Interviewer: What is the target?

Designer: It is a bacterial translation elongation factor-like protein. The site spans several strands, which carry aromatic and aliphatic side chains, and adjoining loops rich in charged residues.

Interviewer: The target sequence is: MMETKIGVIDDFFAKINVVAIKLEGDISVGDTIHIKGHTTDITLAVDSMQVEHQSVQSAKKGDSIGIKINERARKDDIVYKVT

The starting antibody Fv, numbered sequentially along each chain, is: VH: QITLKESGPTLVKPTQTLTLTCTFSGFSLSKRYSEHSWIRQPPGKALEWLALILDGFGEENNPSLKSRLTVTKDTSKNQVVLTMTNMDPVDTATYYCARTDGTGGFDYWGQGTLVTVSS VL: DIQMTQSPSSLSTSVGDRVTITCRASQGDGDFLAWYQQKPGKAPKLLIYENDKLQSGVASRFSGSGSGTDFTFTISSLQPEDVATYFCQQTLTAPETFGQGTKLEIK

In silico complex, binder last:
């Protein structure tokens, strides 16, 4: 099992359970990601994601994406893609 | 700079539908998403949260008013619109729109608009 | 829903005094707790977010503390311009709820 850093948490919207991620690598719907920080350790499959308020199937380095999660994350937590 | 301004009628009759528009401008260059809410304050009373919208991810409405509320966002016009049906004198309040960038708390508010519901 | 019980409802004290206002949440909201100042005829102004973080541009005499269900807002040395009503808010879940407010006056 390998983990590659693909981004950083930019914002967390608790009331609707959304993280905003600034990407440093590519991601697609169906990928498994691991969000890790001082108080955060979340692993999830990417079921859907948004870029510029539109649903997309993939996103690339430099994009800001939004993903629903069901646990708290914090600004600056690191996002890894699990392969 | 981020600004928000509420617009719409200031006097409505009981049973009418209220439509309020929040026009916003100016975003931090570091933010791609913002959550917008409507909040009201009856004269001399506590604030009451009505609804939120996060564009692309959906909306939440106050359950006590859910059947009466619709919130929509038009990103091309920088507007969020509240529609509230079947107005009653108890709905007389100052209505605010507000924004958060996801850290909790509303860091930007409009000035508010007083809506009076009477015959 | 999370209910916020705020106390006291009003407070009258002197310039330079320490002011303490409390909120109790009916359920724990972690650190998703905000404090606002509201002057007559104006929208609320955010002072404290995430329980104990000072909003940018807000004077350092304002602070927040607490945990679990019990939260405290403090003004370390009351100034004349601090006459206002103060509210707490839980920001964790919809419907977001606010305390009833504390009206602060100077003797």
């Amino acid at each position: 099992m390998m983990e590659t850093k693909i981004g950083v948490i930019d914002d967390f919207f608790a009331k609707i359970n959304v993280v905003a991620i600034k990407l440093e690598g590519d991601i697609s719907v169906g990928d498994t990601i691991h969000i890790k920080g001082h108080t955060t350790d979340i692993t999830l499959a990417v079921d859907s994601m948004q870029v510029e308020h539109q649903s997309v199937q993939s996103a690339k380095k430099g994009d800001s994406i939004g993903i629903k999660i069901n646990e708290r994350a914090r600004k600056d937590d690191i996002v890894y893609k699990v392969t | 700079q981020i600004t928000l301004k509420e617009s719409g009628p200031t006097l409505v009759k009981p049973t009418q539908t209220l439509t309020l528009t929040c026009t916003f401008s100016g975003f931090s260059l570091s933010k791609r998403y913002s959550e917008h809410s409507w909040i009201r304050q009856p004269p001399g009373k506590a604030l009451e949260w009505l609804a939120l919208i996060l564009d692309g991810f959906g909306e939440e409405n106050n359950p006590s008013l859910k059947s009466r509320l619709t919130v929509t966002k038009d990103t091309s016009k920088n507007q969020v619109v509240l529609t509230m049906t079947n107005m009653d004198p108890v709905d007389t309040a100052t209505y605010y729109c507000a924004r958060t960038d996801g850290t909790g708390g509303f860091d930007y508010w409009g000035q508010g608009t007083l809506v009076t519901v009477s015959s | 829903d999370i209910q916020m019980t705020q106390s006291p409802s009003s407070l009258s004290t002197s310039v330079g005094d320490r002011v303490t206002i409390t909120c109790r949440a009916s359920q724990g909201d972690g650190d998703f707790l905000a404090w606002y100042q509201q002057k007559p005829g104006k929208a609320p102004k955010l002072l404290i977010y995430e329980n104990d973080k000072l909003q940018s541009g807000v004077a350092s005499r304002f602070s927040g503390s607490g945990s679990g269900t019990d939260f405290t807002f403090t003004i370390s040395s009351l100034q004349p311009e601090d006459v206002a009503t103060y509210f707490c808010q839980q920001t964790l879940t919809a419907p977001e709820t606010f305390g009833q407010g504390t009206k602060l006056e100077i003797k």

How should we read the outcomes?

Designer: Every effect on binding is estimated from computed structures, and none has been tested experimentally. Each step is compared with the baseline, the best design so far. Antibody residues are marked heavy or light; the rest are the target's.

Interviewer: What happens with lysine in place of heavy Leu54?

Designer: It is predicted to be severely damaging. The leucine rests against target Phe13, Ile16 and Val18, and with lysine no reliable pose emerges. Burying a charge in that hydrophobic patch is probably costly.

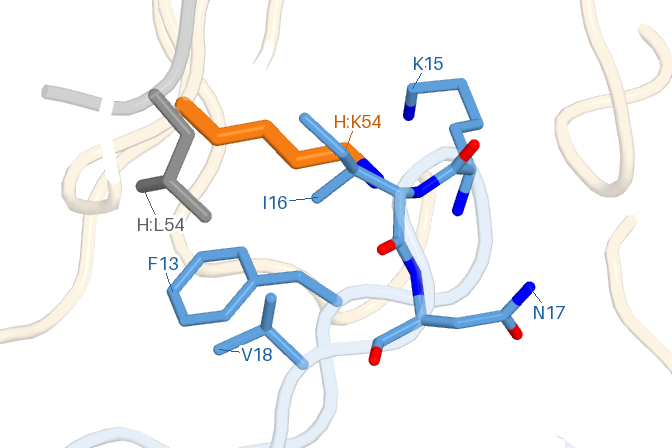
Lysine in place of heavy Leu54 near target Phe13, Ile16 and Val18, with the old side chain gray, the new orange and target residues blue. Each close-up shows one of several predicted models, with close polar atoms joined by dashes; a bond that most other predictions lack is treated as absent in the text.

Interviewer: And arginine in place of light Glu50?

Designer: That ranks lower. The glutamate only grazes target Arg72, and the variant's placement is uncertain. Arginine may be repelled by Arg72 and Arg74.

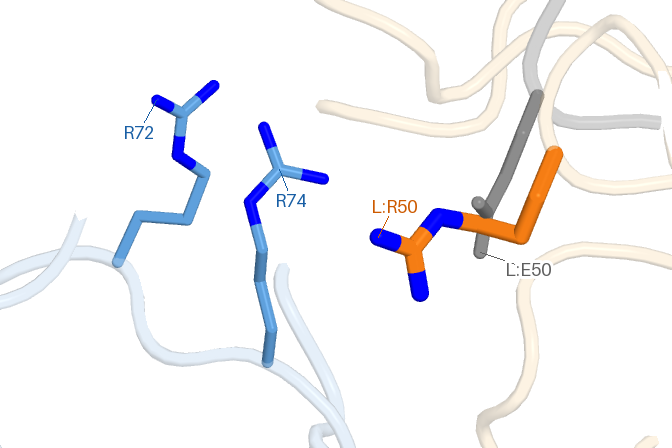
Arginine in place of light Glu50, near target Arg72 and Arg74.

Interviewer: Methionine in place of heavy Phe57?

Designer: This is predicted to impair binding. The ring lies against target Val18, Gln50, Gly66 and Lys68. Methionine's contacts are unresolved, but a flexible chain may cover that surface less well.

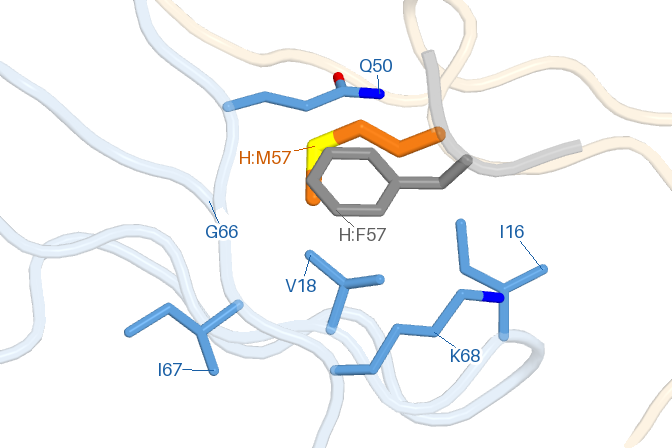
Methionine in place of heavy Phe57, near target Val18, Gln50, Gly66 and Lys68.

Interviewer: What about glutamine in place of heavy Ser34?

Designer: It is predicted to be tolerated, without gain, so serine stays. Serine just brushes target Phe13, and glutamine finds no lasting contact.

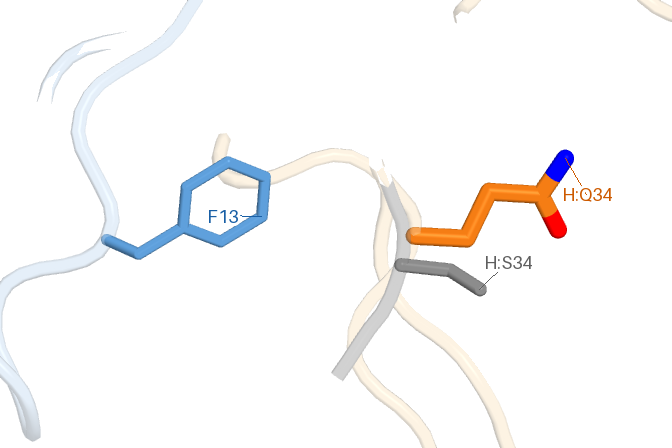
Glutamine in place of heavy Ser34, near target Phe13.

Interviewer: Tryptophan in place of heavy Asp55, with glutamate in place of heavy Phe57?

Designer: The pair ranks lower. The aspartate sits against target His53 and the phenylalanine covers Val18, whereas the variant has no dependable pose. This step alone cannot separate the edits.

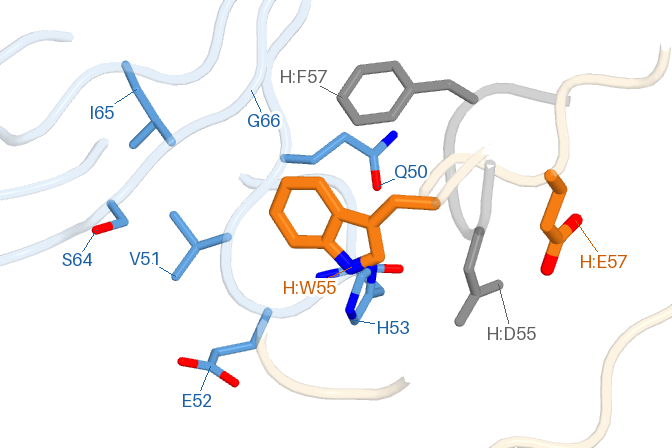
Tryptophan and glutamate in place of heavy Asp55 and Phe57, near target Gln50, His53 and Gly66.

Interviewer: Serine in place of heavy Arg32?

Designer: The edit is predicted to be damaging. The arginine has no persistent partner in this baseline and the variant's pose is unclear, so contacts do not explain it.

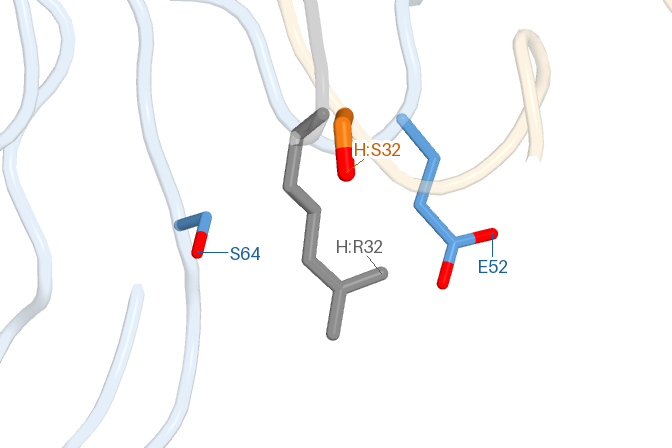
Serine in place of heavy Arg32, near target Glu52 and Ser64.

Interviewer: How does asparagine fare in place of heavy Gly58?

Designer: It ranks lower. Glycine makes no stable target contact, yet the variant cannot be placed reliably. Perhaps this CDR-H2 loop needs glycine's backbone freedom.

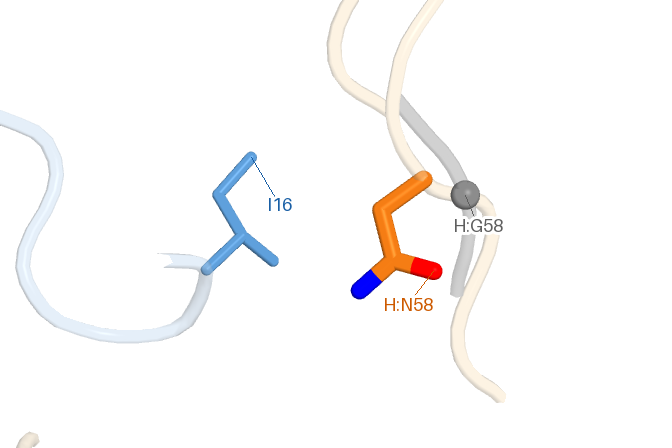
Asparagine in place of heavy Gly58, near target Ile16.

Interviewer: Aspartate in place of heavy Glu59, with glycine in place of light Asp31?

Designer: Together they are predicted to impair binding. Heavy Glu59 has no regular partner, while light Asp31 forms salt bridges with target Arg72 and Arg74. Losing those is a plausible cause, though the edits are not separated and the new pose is uncertain.

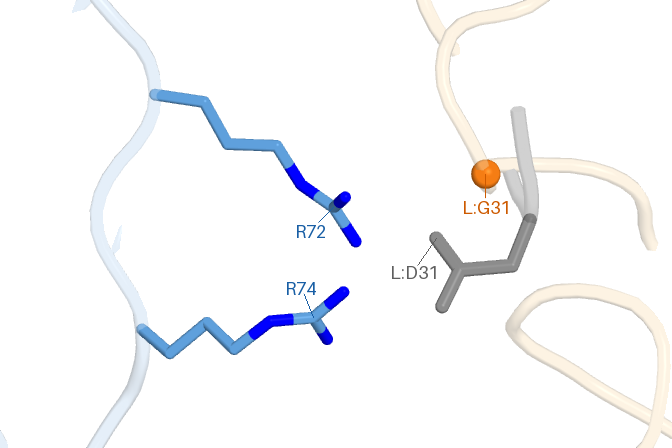
Glycine in place of light Asp31, near target Arg72 and Arg74.

Interviewer: Histidine in place of heavy Gly56?

Designer: This ranks lower. The glycine backbone hydrogen-bonds to target Gln50. Histidine yields no trustworthy pose, possibly because its bulk hinders that close approach.

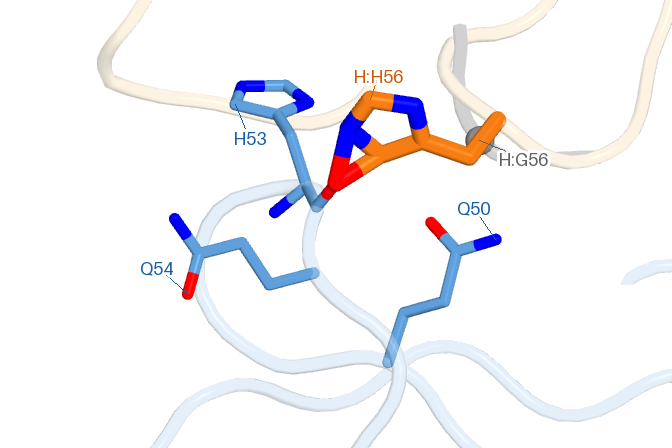
Histidine in place of heavy Gly56, near target Gln50, His53 and Gln54.

Interviewer: Asparagine in place of heavy Gly104?

Designer: It is predicted to improve binding and enters the baseline. Glycine at this CDR-H3 position makes no consistent contact, whereas asparagine hydrogen-bonds to the backbone of target Phe12 and Ala14. Its amide can both donate and accept hydrogen bonds, which likely suits exposed backbone where a strand becomes a loop.

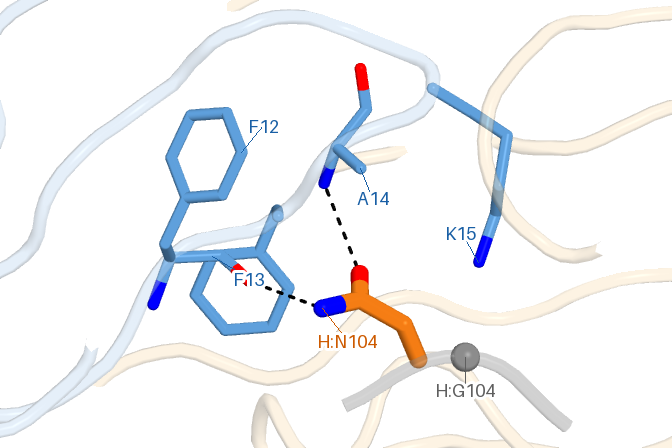
Asparagine in place of heavy Gly104, near target Phe12 through Lys15.

Interviewer: Glutamate in place of heavy Phe57, with lysine in place of heavy Glu59?

Designer: That ranks far lower. The ring covering target Val18, Gln50 and Gly66 is gone, and no clear pose remains. Glutamate probably suits that surface poorly, though the charge reversal at heavy Glu59 may contribute.

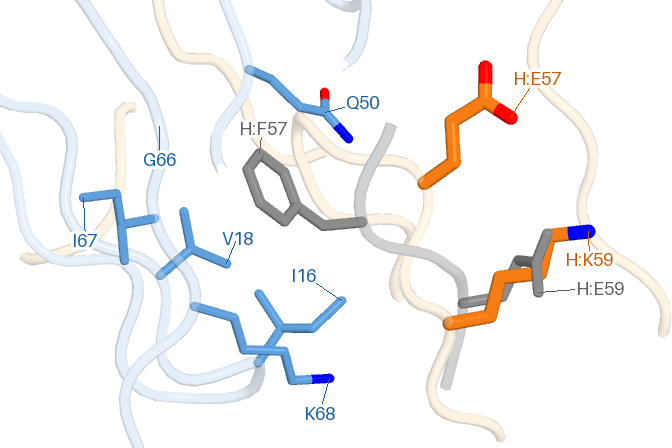
Glutamate and lysine in place of heavy Phe57 and Glu59, near target Val18, Gln50 and Gly66.

Interviewer: Valine in place of heavy Gly56, with glutamate in place of heavy Phe57?

Designer: The combination is predicted to be very damaging. Both original residues meet target Gln50, one through its backbone and one by packing. The new contacts cannot be assigned, and either edit could be responsible.

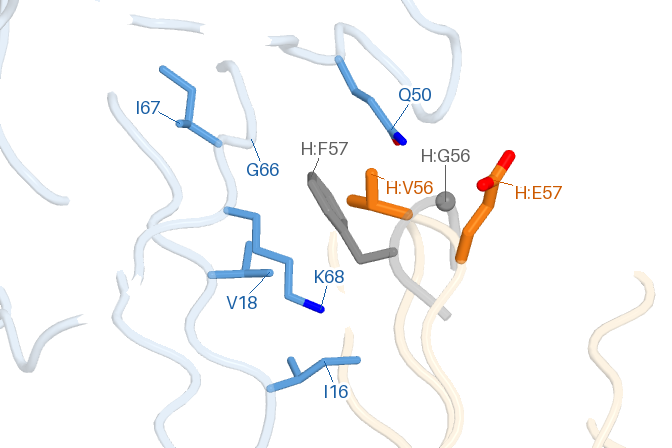
Valine and glutamate in place of heavy Gly56 and Phe57, near target Val18, Gln50 and Gly66.

Interviewer: What about tryptophan in place of heavy Asp55 alone?

Designer: It ranks about level and is not kept. Like aspartate, tryptophan leans on target His53, and it adds a backbone hydrogen bond there. This points to the loss of heavy Phe57 as the trouble in their earlier pairing, although the baseline differs.

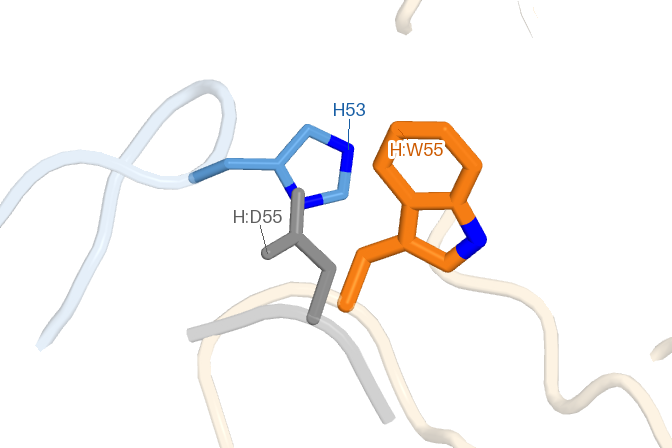
Tryptophan in place of heavy Asp55, near target His53.

Interviewer: Isoleucine in place of heavy Leu54, with aspartate in place of heavy Asn104?

Designer: These are predicted to impair binding greatly, and they leave the pose undetermined. Isoleucine's branching may fit poorly against target Phe13, Ile16 and Val18, while aspartate's side chain cannot donate a hydrogen bond to the backbone around Phe12. Either or both could matter.

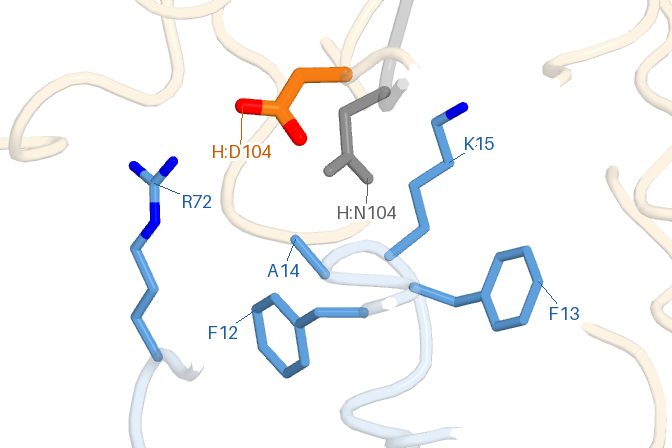
Aspartate in place of heavy Asn104, near target Phe12, Ala14 and Arg72.

Interviewer: Proline in place of heavy Tyr33?

Designer: It is predicted to be tolerated, and the baseline stands. Tyrosine touches target Phe13, Ala20, His53, Ile65 and Gly66 and hydrogen-bonds to the backbone of Gln50 and Gly66. Proline keeps only Phe13, and light Asp31 loses its bridge to Arg74. Gains elsewhere may compensate: heavy Lys31 meets Glu52, heavy Leu52 meets Ile16, and the heavy Asn104 backbone bonds to Lys15.

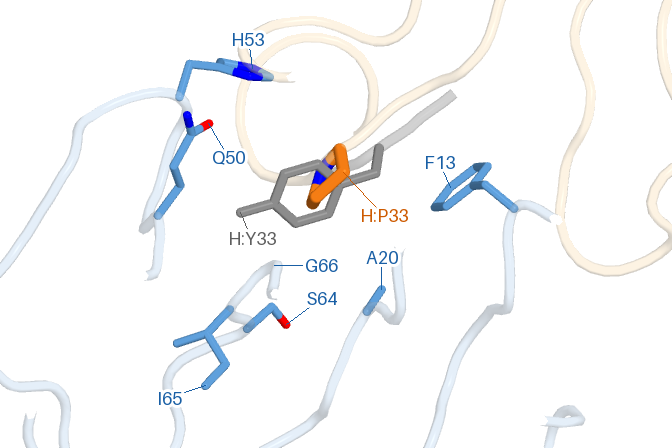
Proline in place of heavy Tyr33, near target Phe13, Ala20, Gln50 and Gly66.

Interviewer: Leucine in place of heavy Tyr33, with arginine in place of light Thr93?

Designer: The pair is predicted to be advantageous, and both edits carry forward. Leucine retains packing against target Phe13 and Ala20 but gives up tyrosine's hydrogen bonds. Arginine, like threonine, only skims Lys15. A smaller nonpolar residue seems sufficient beside Phe13, but the contacts do not explain the gain, and neither edit can take sole credit.

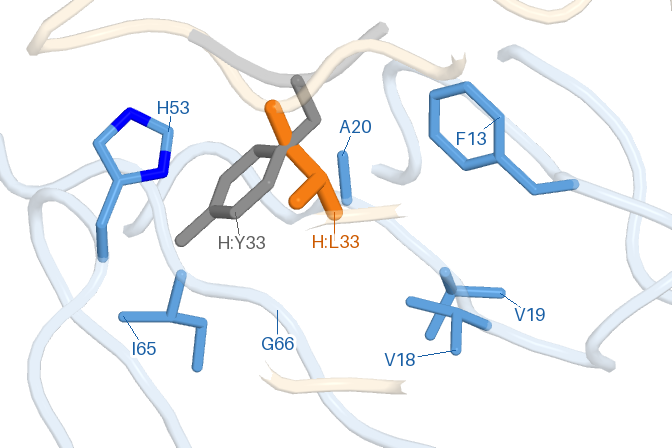
Leucine in place of heavy Tyr33, near target Phe13, Val18 and Ala20.

Interviewer: Leucine in place of heavy Asn104, with asparagine in place of light Asp31?

Designer: This variant ranks much lower and has no convincing pose. Leucine's side chain cannot hydrogen-bond to target Phe12 and Ala14, and neutral asparagine cannot form salt bridges with Arg72 and Arg74. Both losses may count.

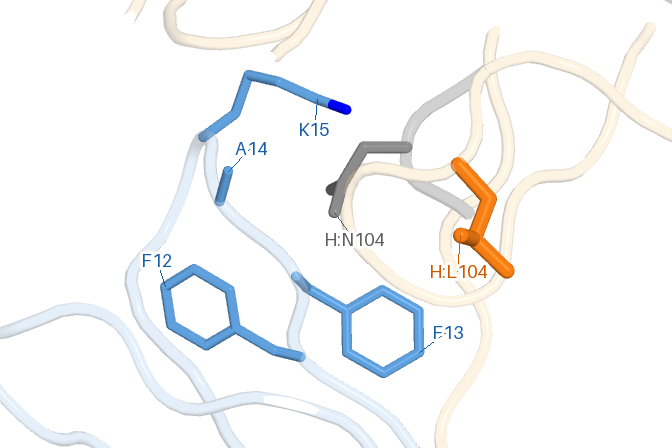
Leucine in place of heavy Asn104, near target Phe12 through Lys15.

Interviewer: Tyrosine in place of light Glu50?

Designer: It ranks higher and joins the baseline. By now the glutamate forms salt bridges with target Arg72 and Arg74, whereas tyrosine merely brushes Phe12 and Arg72. Meanwhile heavy Asn104 gains hydrogen bonds to Lys15, including through its backbone. The benefit may therefore be indirect, through how CDR-H3 settles.

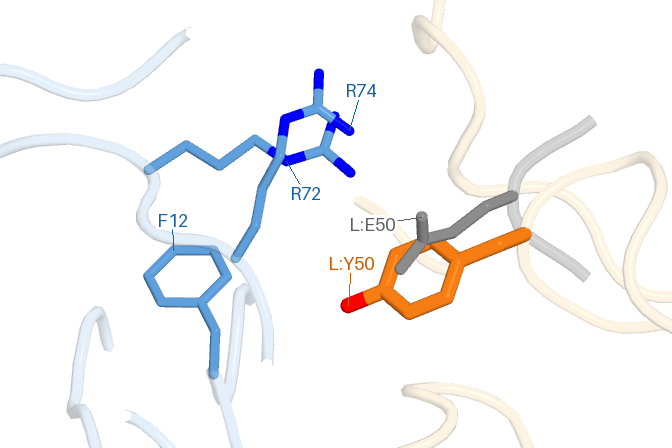
Tyrosine in place of light Glu50, near target Phe12, Arg72 and Arg74.

Interviewer: Which design is best overall?

Designer: The one carrying heavy Leu33, heavy Asn104, light Tyr50 and light Arg93. It ranks far higher than the start, with moderate confidence in its predicted interface. Its sequence is: VH: QITLKESGPTLVKPTQTLTLTCTFSGFSLSKRLSEHSWIRQPPGKALEWLALILDGFGEENNPSLKSRLTVTKDTSKNQVVLTMTNMDPVDTATYYCARTDGTNGFDYWGQGTLVTVSS VL: DIQMTQSPSSLSTSVGDRVTITCRASQGDGDFLAWYQQKPGKAPKLLIYYNDKLQSGVASRFSGSGSGTDFTFTISSLQPEDVATYFCQQTLRAPETFGQGTKLEIK

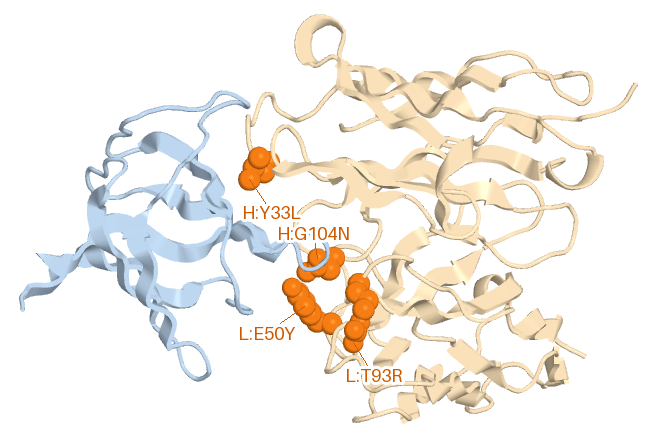
The whole final complex, with the target pale blue, the antibody pale orange and side chains that differ from the start as orange spheres.

Interviewer: So what does this target want from a binder?

Designer: The predictions favor a nonpolar center: heavy Leu33 on target Phe13, heavy Leu54 across Phe13, Ile16 and Val18, and the ring of heavy Phe57 over Val18 and Gly66. Beside it they favor a neutral amide, heavy Asn104, against the backbone of Phe12 and Ala14. Acids meet the target's positive charges, with heavy Glu35 and light Glu96 at Lys15 and light Asp31 at Arg72 and Arg74, while light Phe32 covers Phe12 and Ala14. Not every salt bridge appears necessary, since tyrosine is preferred to light Glu50.

They also favor keeping heavy Arg32, Gly56 and Gly58, and they argue against charge in the nonpolar center, giving up the ring of heavy Phe57, or facing the target's arginines with another arginine.